# Design review: a minibinder against an EfeO-type cupredoxin-like protein

The target was an EfeO-type cupredoxin-like domain-containing protein from Gammaproteobacteria, and the sequence used may represent a single domain of it.

Target sequence: MKAFFALLGLSVLAMNVQAETHHVEIKKYKFIPQHIEINAGDTVVWTNKEKRQYHSVWFKSLNPEEPEYVFPDETVTMTFNDAGELNYECGPHPEMTGSVSVVK

Its site consisted of an exposed β-strand and neighbouring loops rich in charged and aromatic side chains. The 79-residue binder paired its first strand with that target strand and laid two helices against the loops.

Starting binder sequence: GVTIILTRFDAQGQQQQVELPVNQSLAATIARDARAIERFEALLALMRAEGDDDEPARRELEQMLRESQQRYQERLAQQ

Structure prediction before any mutation:
Amino acid sequence: MKAFFALLGLSVLAMNVQAETHHVEIKKYKFIPQHIEINAGDTVVWTNKEKRQYHSVWFKSLNPEEPEYVFPDETVTMTFNDAGELNYECGPHPEMTGSVSVVK
Amino acid sequence: GVTIILTRFDAQGQQQQVELPVNQSLAATIARDARAIERFEALLALMRAEGDDDEPARRELEQMLRESQQRYQERLAQQ
């Protein structure tokens, strides 16, 4: 009977964290904020705030080819499920860099 | 994993969402470049229709159009 009660007490631990959404603006040839820390399961939304300039959000460690361009007023949304540090850049403007640090 | 969703607006102002692959095949890369070419051509046409006289912006878009066309042709040759 003792082992039976101990197993019931552990079932609550799985319900303590909700996924969050984080925002990065793309403007003036920068990702703002440049570096963010998020939890696994969280989502990041990049929004292009330029008047005419297109950009991209390219994680070369995930994709050897540059992804779709993000034109003004468009967004890119990514959900990160695995812990790790991921660096990215804009393909047309490689001096534009940023990072996502996924904890847990 | 990572899931990538591009959100953009079409000519009627309606929101469109496209789920993009994390790893891209050669065929997918060719299609991306074709869509980029179409988008650059549409932006240049809009600038002309509105009488927008921002020459530096026009030159930048024209350069990116040429580069996208070059990548498109190079990728086609790899098929």

The target strand ran from D73 to F80. Beside it, one target loop carried the acidic E65, E66 and E68 and the aromatic Y69 and F71, while another carried K51, R52 and Y54. All structures and binding outcomes here were computational predictions, and none was measured. Each variant was compared with its parent sequence, the best design up to that point.

## 1. R8Y

Replacing R8 with tyrosine in the binder's first strand gave a large predicted gain. The arginine had formed a salt bridge with target E68 and rested against E74, whereas the tyrosine kept only the E74 contact. Binder F9 now met target D73 and binder R32 hydrogen-bonded to the target P67 backbone, although contacts with target F80 and Y69 were lost.

Tyrosine favors β-structure and may have steadied the pairing strand, but the contacts alone did not explain so large a change. R8Y was carried forward.

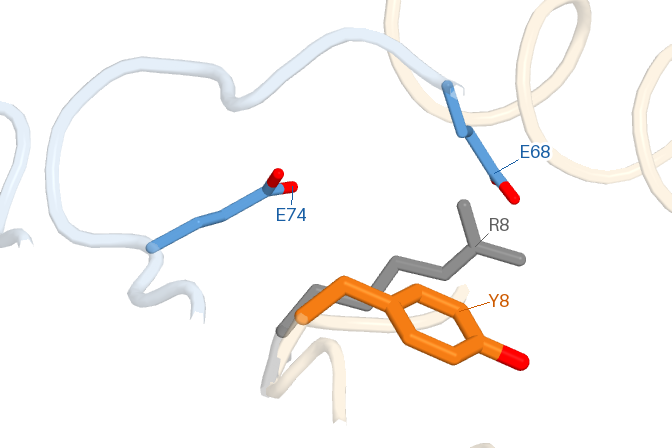
R8Y beside target E68 and E74, with the old side chain in gray, the new one in orange and target residues in blue. The close-ups each come from a single predicted structure, whose polar contacts are dashed; the description keeps to bonds found in a majority of the models.

## 2. E19Q

E19Q, in the second strand, left predicted affinity essentially unchanged. Neither side chain made a lasting contact with the target, so the charge at this position seemed to matter little. The parent sequence was kept.

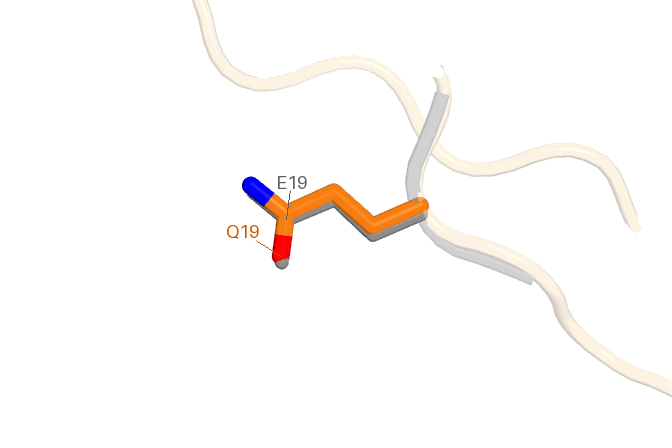
E19Q, with no target residue near enough to be drawn.

## 3. G1H

The variant with G1H at the binder's N-terminus ranked level with the parent sequence. Glycine had hydrogen-bonded through its backbone to target N81 and D82, which histidine only grazed. Bonds at a chain end often fray, and these apparently contributed little. G1 stayed.

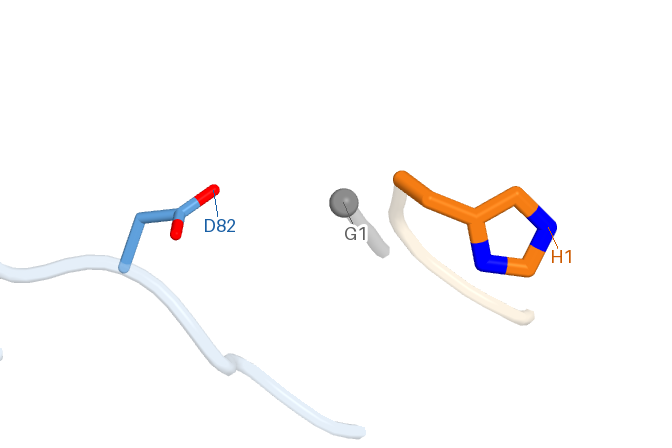
G1H beside target D82.

## 4. A36W

Predicted affinity decreased with A36W in the first helix. Alanine had only brushed target F71, while tryptophan lay against target E68 and Y69. One helical turn away, binder R32 lost its hydrogen bond to the target P67 backbone. The rigid indole may have disturbed the seating of the helix more than its added contact could repay, and it was not retained.

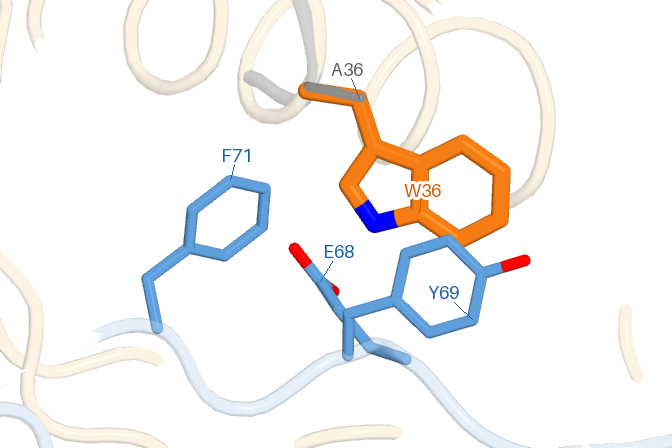
A36W among target E68, Y69 and F71.

## 5. L20K

L20K, in the loop after the second strand, ranked far lower and was dropped. Leucine had rested against target E68, and lysine kept that contact while adding a salt bridge, so the contacts offered no direct explanation. One possibility is that leucine also supported the binder's own packing, and that stripping water from a charged amine there cost more than the ion pair returned.

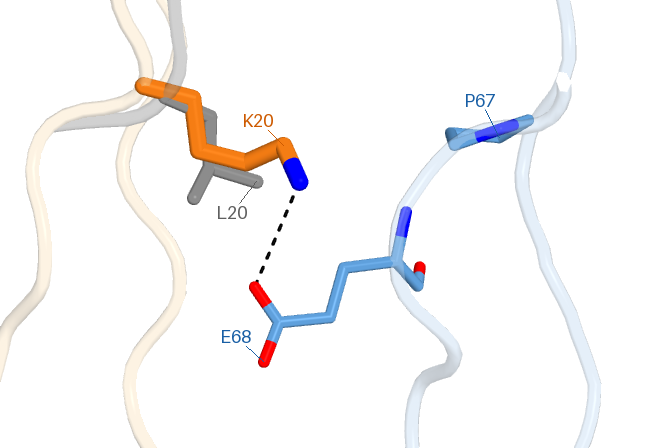
L20K near target P67 and E68.

## 6. T7S, L43Q and M47W

Combining T7S in the first strand with L43Q and M47W in the first helix produced a predicted loss. Serine preserved the backbone pairing with target T75 but lacked threonine's side-chain hydrogen bond. Glutamine stayed against target F71 without leucine's contact to R52, while tryptophan met R52 as methionine had. Binder R39 and F40 also lost their packing with target F71 and Y54, respectively.

A looser fit over the aromatic patch was a plausible cause, though no single replacement could be blamed. None was kept.

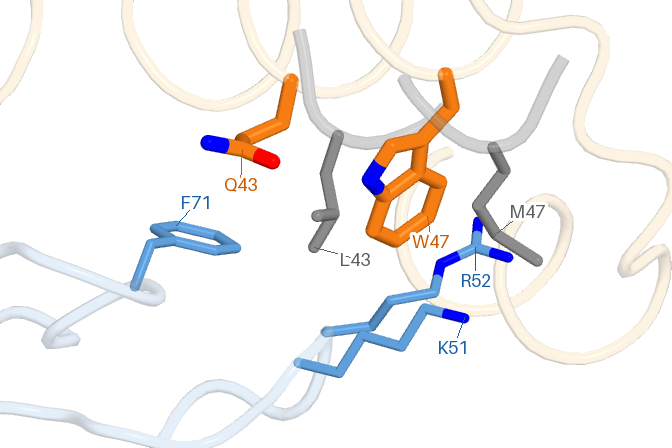
L43Q and M47W with target K51, R52 and F71.

## 7. R39W

R39W, in the first helix, caused a large decrease in predicted affinity. Arginine had formed salt bridges with target E68 and E74, hydrogen-bonded to the Y69 backbone and lain against F71. With tryptophan the binder shifted, and the new ring sat against target F71 and P72 while bonding to the R52 backbone. Binder F40 came away from target Y69 and F71, and binder L43 from F71.

Arginine probably suited this spot because its long stem could cover an aromatic ring while its charged tip tied the acidic residues together. R39 remained.

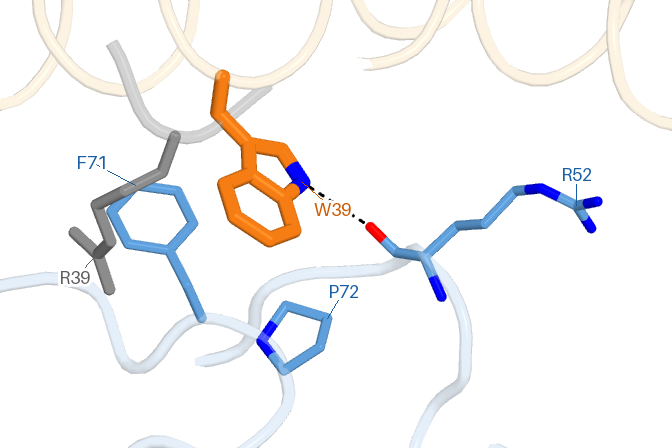
R39W with target R52, F71 and P72, the old binder laid onto the new pose.

## 8. M64G

With M64G in the second helix, the variant ranked higher. Methionine had pressed against target Y54 and Y69, whereas glycine scarcely reached Y54. Binder E60 gained hydrogen bonds to target Y29 and H93, and binder A36 settled against target Y69. Some other contacts lapsed, including the side-chain bond from binder T7 to target T75.

Glycine usually destabilizes a helix, so the result suggested that removing bulk let neighbouring residues fit the target better. M64G joined the parent sequence.

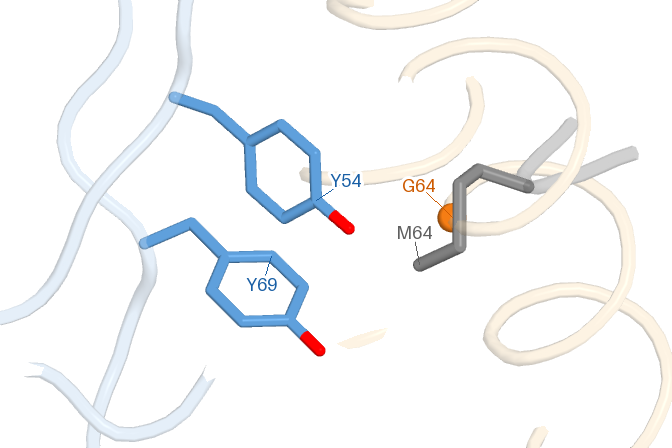
M64G facing target Y54 and Y69.

## 9. L46R

L46R in the first helix made no appreciable difference to predicted affinity. Leucine had lain at the edge of target R52, and arginine reached the backbone of target K51 with a hydrogen bond. Target R52 traded its contacts with binder M47 and E50 for a salt bridge with binder D54. These exchanges appeared to cancel, and L46 was kept.

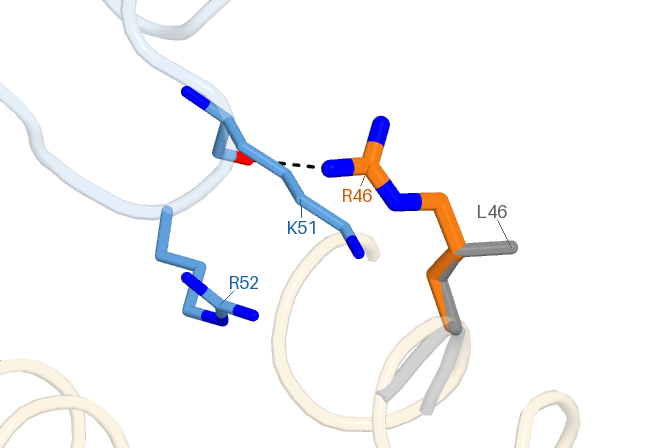
L46R beside target K51 and R52.

## 10. Q24P, T29L and R32Q

Predicted affinity increased when Q24P, in the loop before the first helix, was combined with T29L and R32Q in that helix. Proline gave up a hydrogen bond to the target E66 backbone. Leucine lay against target E65, which threonine had hardly reached. Q32 preserved arginine's bond to the target E66 backbone and its contact with E68, and added packing against P67.

Closer helix packing or a stiffer loop could have helped, but the contributions were not separated. All three replacements were carried forward.

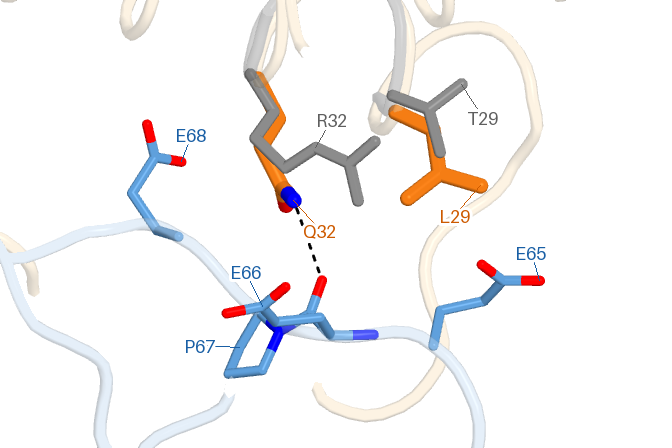
R32Q and T29L along target E65, E66, P67 and E68.

## 11. F9P, L43E and L46R

F9P in the first strand, together with L43E and L46R in the first helix, brought a large predicted loss. Proline lost phenylalanine's contact with target D73. E43 formed a salt bridge with target R52 in place of leucine's packing against R52 and P72, and R46 put a positive charge close to that same target arginine.

Proline lacks a backbone NH and may have distorted the strand, while lost nonpolar contact and charge repulsion were also possible causes. The variant could not distinguish among them and was set aside.

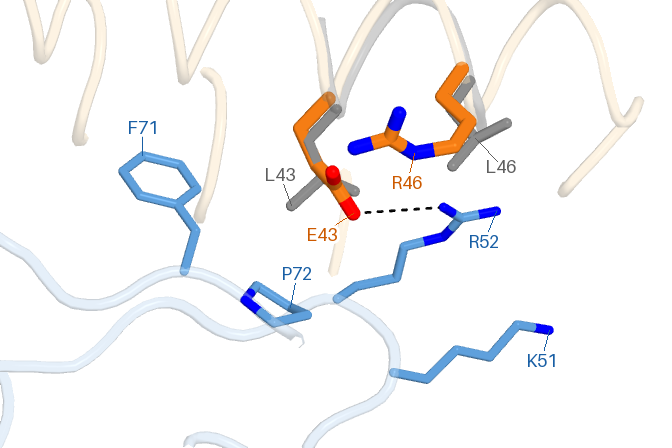
L43E and L46R with target K51, R52, F71 and P72.

## 12. L46R

Tried alone on the updated parent sequence, L46R ranked about the same and was not adopted. Arginine again bonded to the target K51 backbone, and target R52 again exchanged binder M47 and E50 for D54. The predicted loss in variant 11 therefore probably arose from F9P, L43E or the combination of replacements.

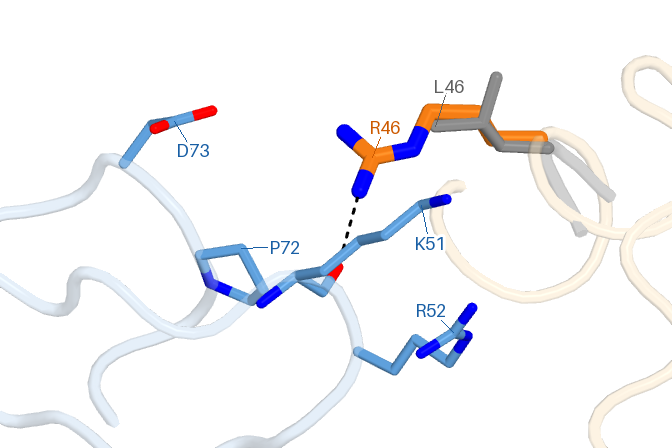
L46R near target K51, R52, P72 and D73.

## 13. T7S

Predicted affinity held steady with T7S alone. Both residues paired through the backbone with target T75, and binder F9 picked up contacts with target E74. Threonine's methyl group seemed dispensable, which pointed toward the helix replacements in variant 6, although that variant had a different parent sequence. T7 was retained.

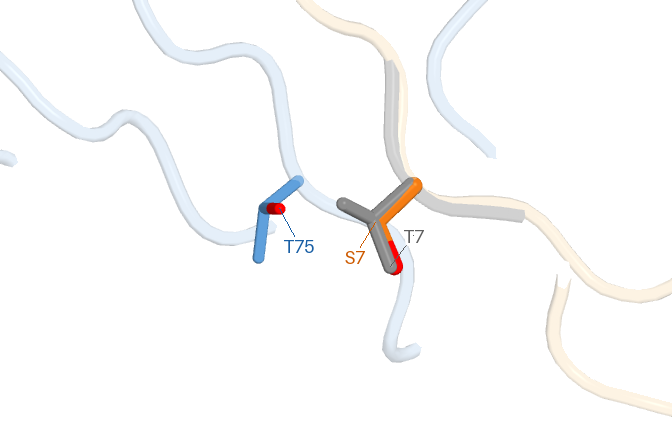
T7S opposite target T75.

## 14. A36K

A36K in the first helix yielded neither a predicted gain nor a loss. Lysine kept alanine's contact with target Y69, extended along E68 and bonded to the P67 backbone, while binder R71 lost its hydrogen bond to target Y69. A flexible chain may have been easier to accommodate than the tryptophan tried on an earlier parent sequence. A36 stayed.

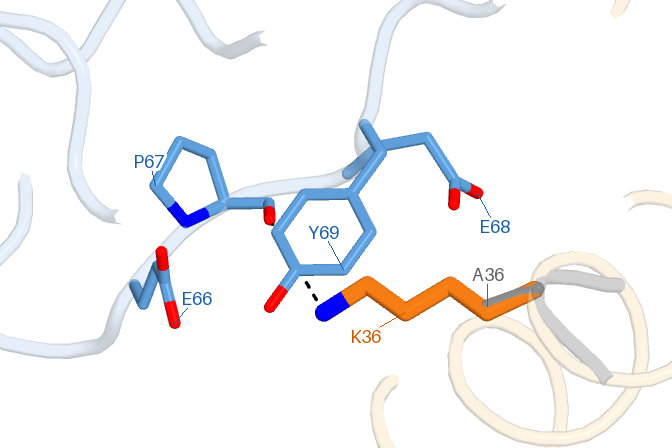
A36K with target E66, P67, E68 and Y69.

## 15. T7H

The first-strand variant T7H ranked alongside the parent sequence and was not taken forward. Histidine preserved the backbone pairing with target T75 and added a side-chain hydrogen bond to it. Together with the serine result, this suggested that position 7 contributed mainly through its backbone.

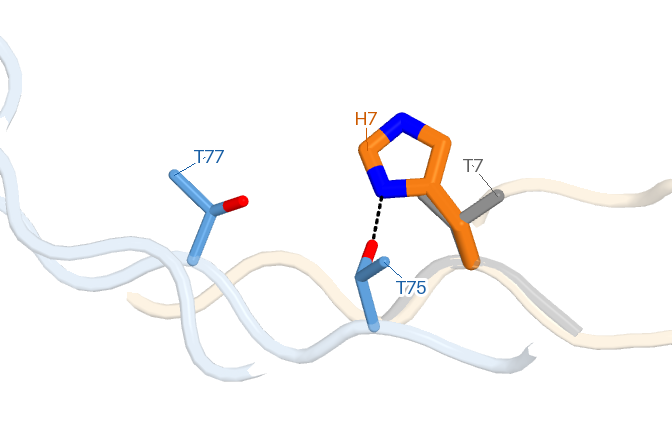
T7H opposite target T75 and T77.

## 16. Q63E

Introducing Q63E in the second helix had no clear effect on predicted affinity. Neither residue engaged the target consistently, so the added charge presumably had little to act on. The parent sequence stood.

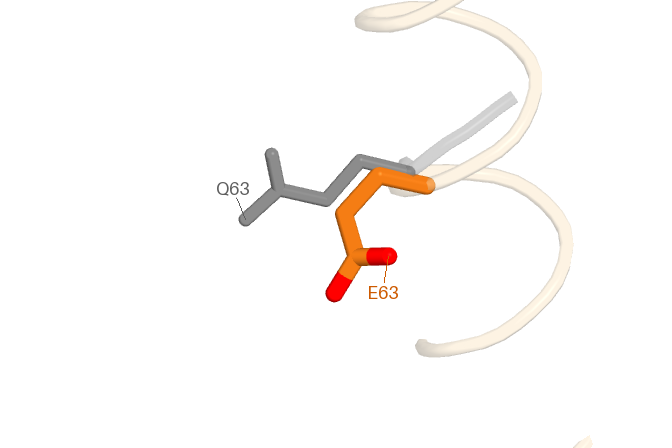
Q63E, with no target residue close enough to appear.

## 17. V22Y, A57N and E60L

A variant carrying V22Y in the loop before the first helix, plus A57N and E60L in the second helix, ranked lower. Valine had nestled against target L62 and made a backbone hydrogen bond to N63, but tyrosine only skimmed them. Asparagine kept alanine's contact with target R52 and added hydrogen bonds to its backbone and to Q53. Leucine lost glutamate's packing against target Y54 and its bond to H93.

The contacts surrendered at binder positions 22 and 60 may have outweighed those added at 57, though none was tested alone. The set was rejected.

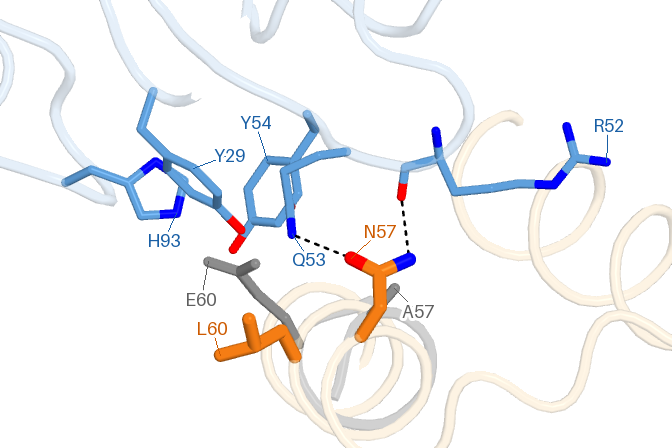
E60L and A57N among target Y29, R52, Q53, Y54 and H93.

## 18. F9K

F9K in the first strand left the ranking much as it was. Phenylalanine's contact with target D73 gave way to a backbone hydrogen bond to target E74, and binder D52 gained a salt bridge with target K51. An aromatic ring was apparently unnecessary here, so any harm from proline in variant 11 more likely involved the backbone. F9 was kept.

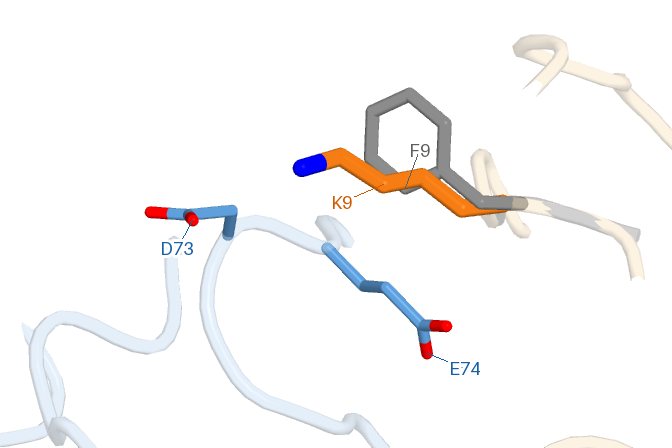
F9K beside target D73 and E74.

## The highest-ranked design

The best design was variant 10, which carried R8Y, Q24P, T29L, R32Q and M64G. It ranked far higher than the start, and its interface was predicted with confidence.

Final binder sequence: GVTIILTYFDAQGQQQQVELPVNPSLAALIAQDARAIERFEALLALMRAEGDDDEPARRELEQGLRESQQRYQERLAQQ

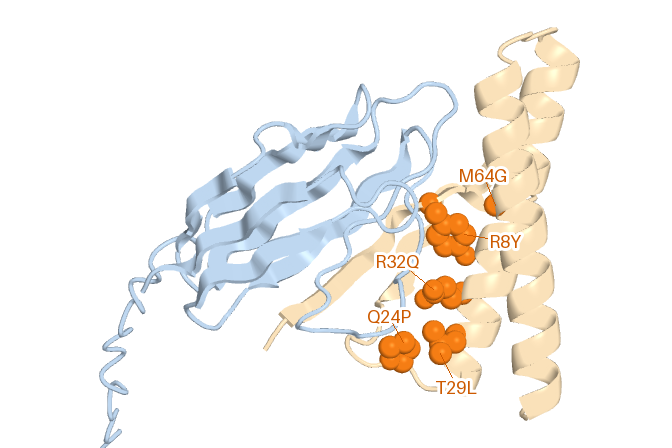
The whole final complex, with the target in pale blue, the binder in pale orange and side chains that differ from the start as orange spheres.

## What the predictions favored

The predictions favored a binder whose first strand paired through positions 3, 5 and 7 with target T79, T77 and T75. Tyrosine was strongly preferred to arginine at binder position 8, against target E74. Position 7 accepted threonine, serine or histidine, and position 9 accepted phenylalanine or lysine.

In the first helix, binder R39 appeared central, linking target E68 and E74, while the aromatic binder F40 covered target Y54, Y69 and F71. Nonpolar L43 and M47 and acidic E50 and D52 on the binder surrounded target R52. The best design also kept aliphatic residues at positions 20 and 22 and a glutamate at 60 within reach of target H93. Glycine was preferred to methionine at binder position 64, and P24, L29 and Q32 were favored as a group.

The predictions argued against tryptophan at binder positions 36 and 39 and lysine at 20. Combined replacements gave less certain warnings against proline at 9, polar residues at 43, tryptophan at 47 and the V22Y, A57N and E60L set. An extra salt bridge or hydrogen bond was not enough by itself to raise predicted affinity, and the fit of the surrounding strand and helices appeared to matter more.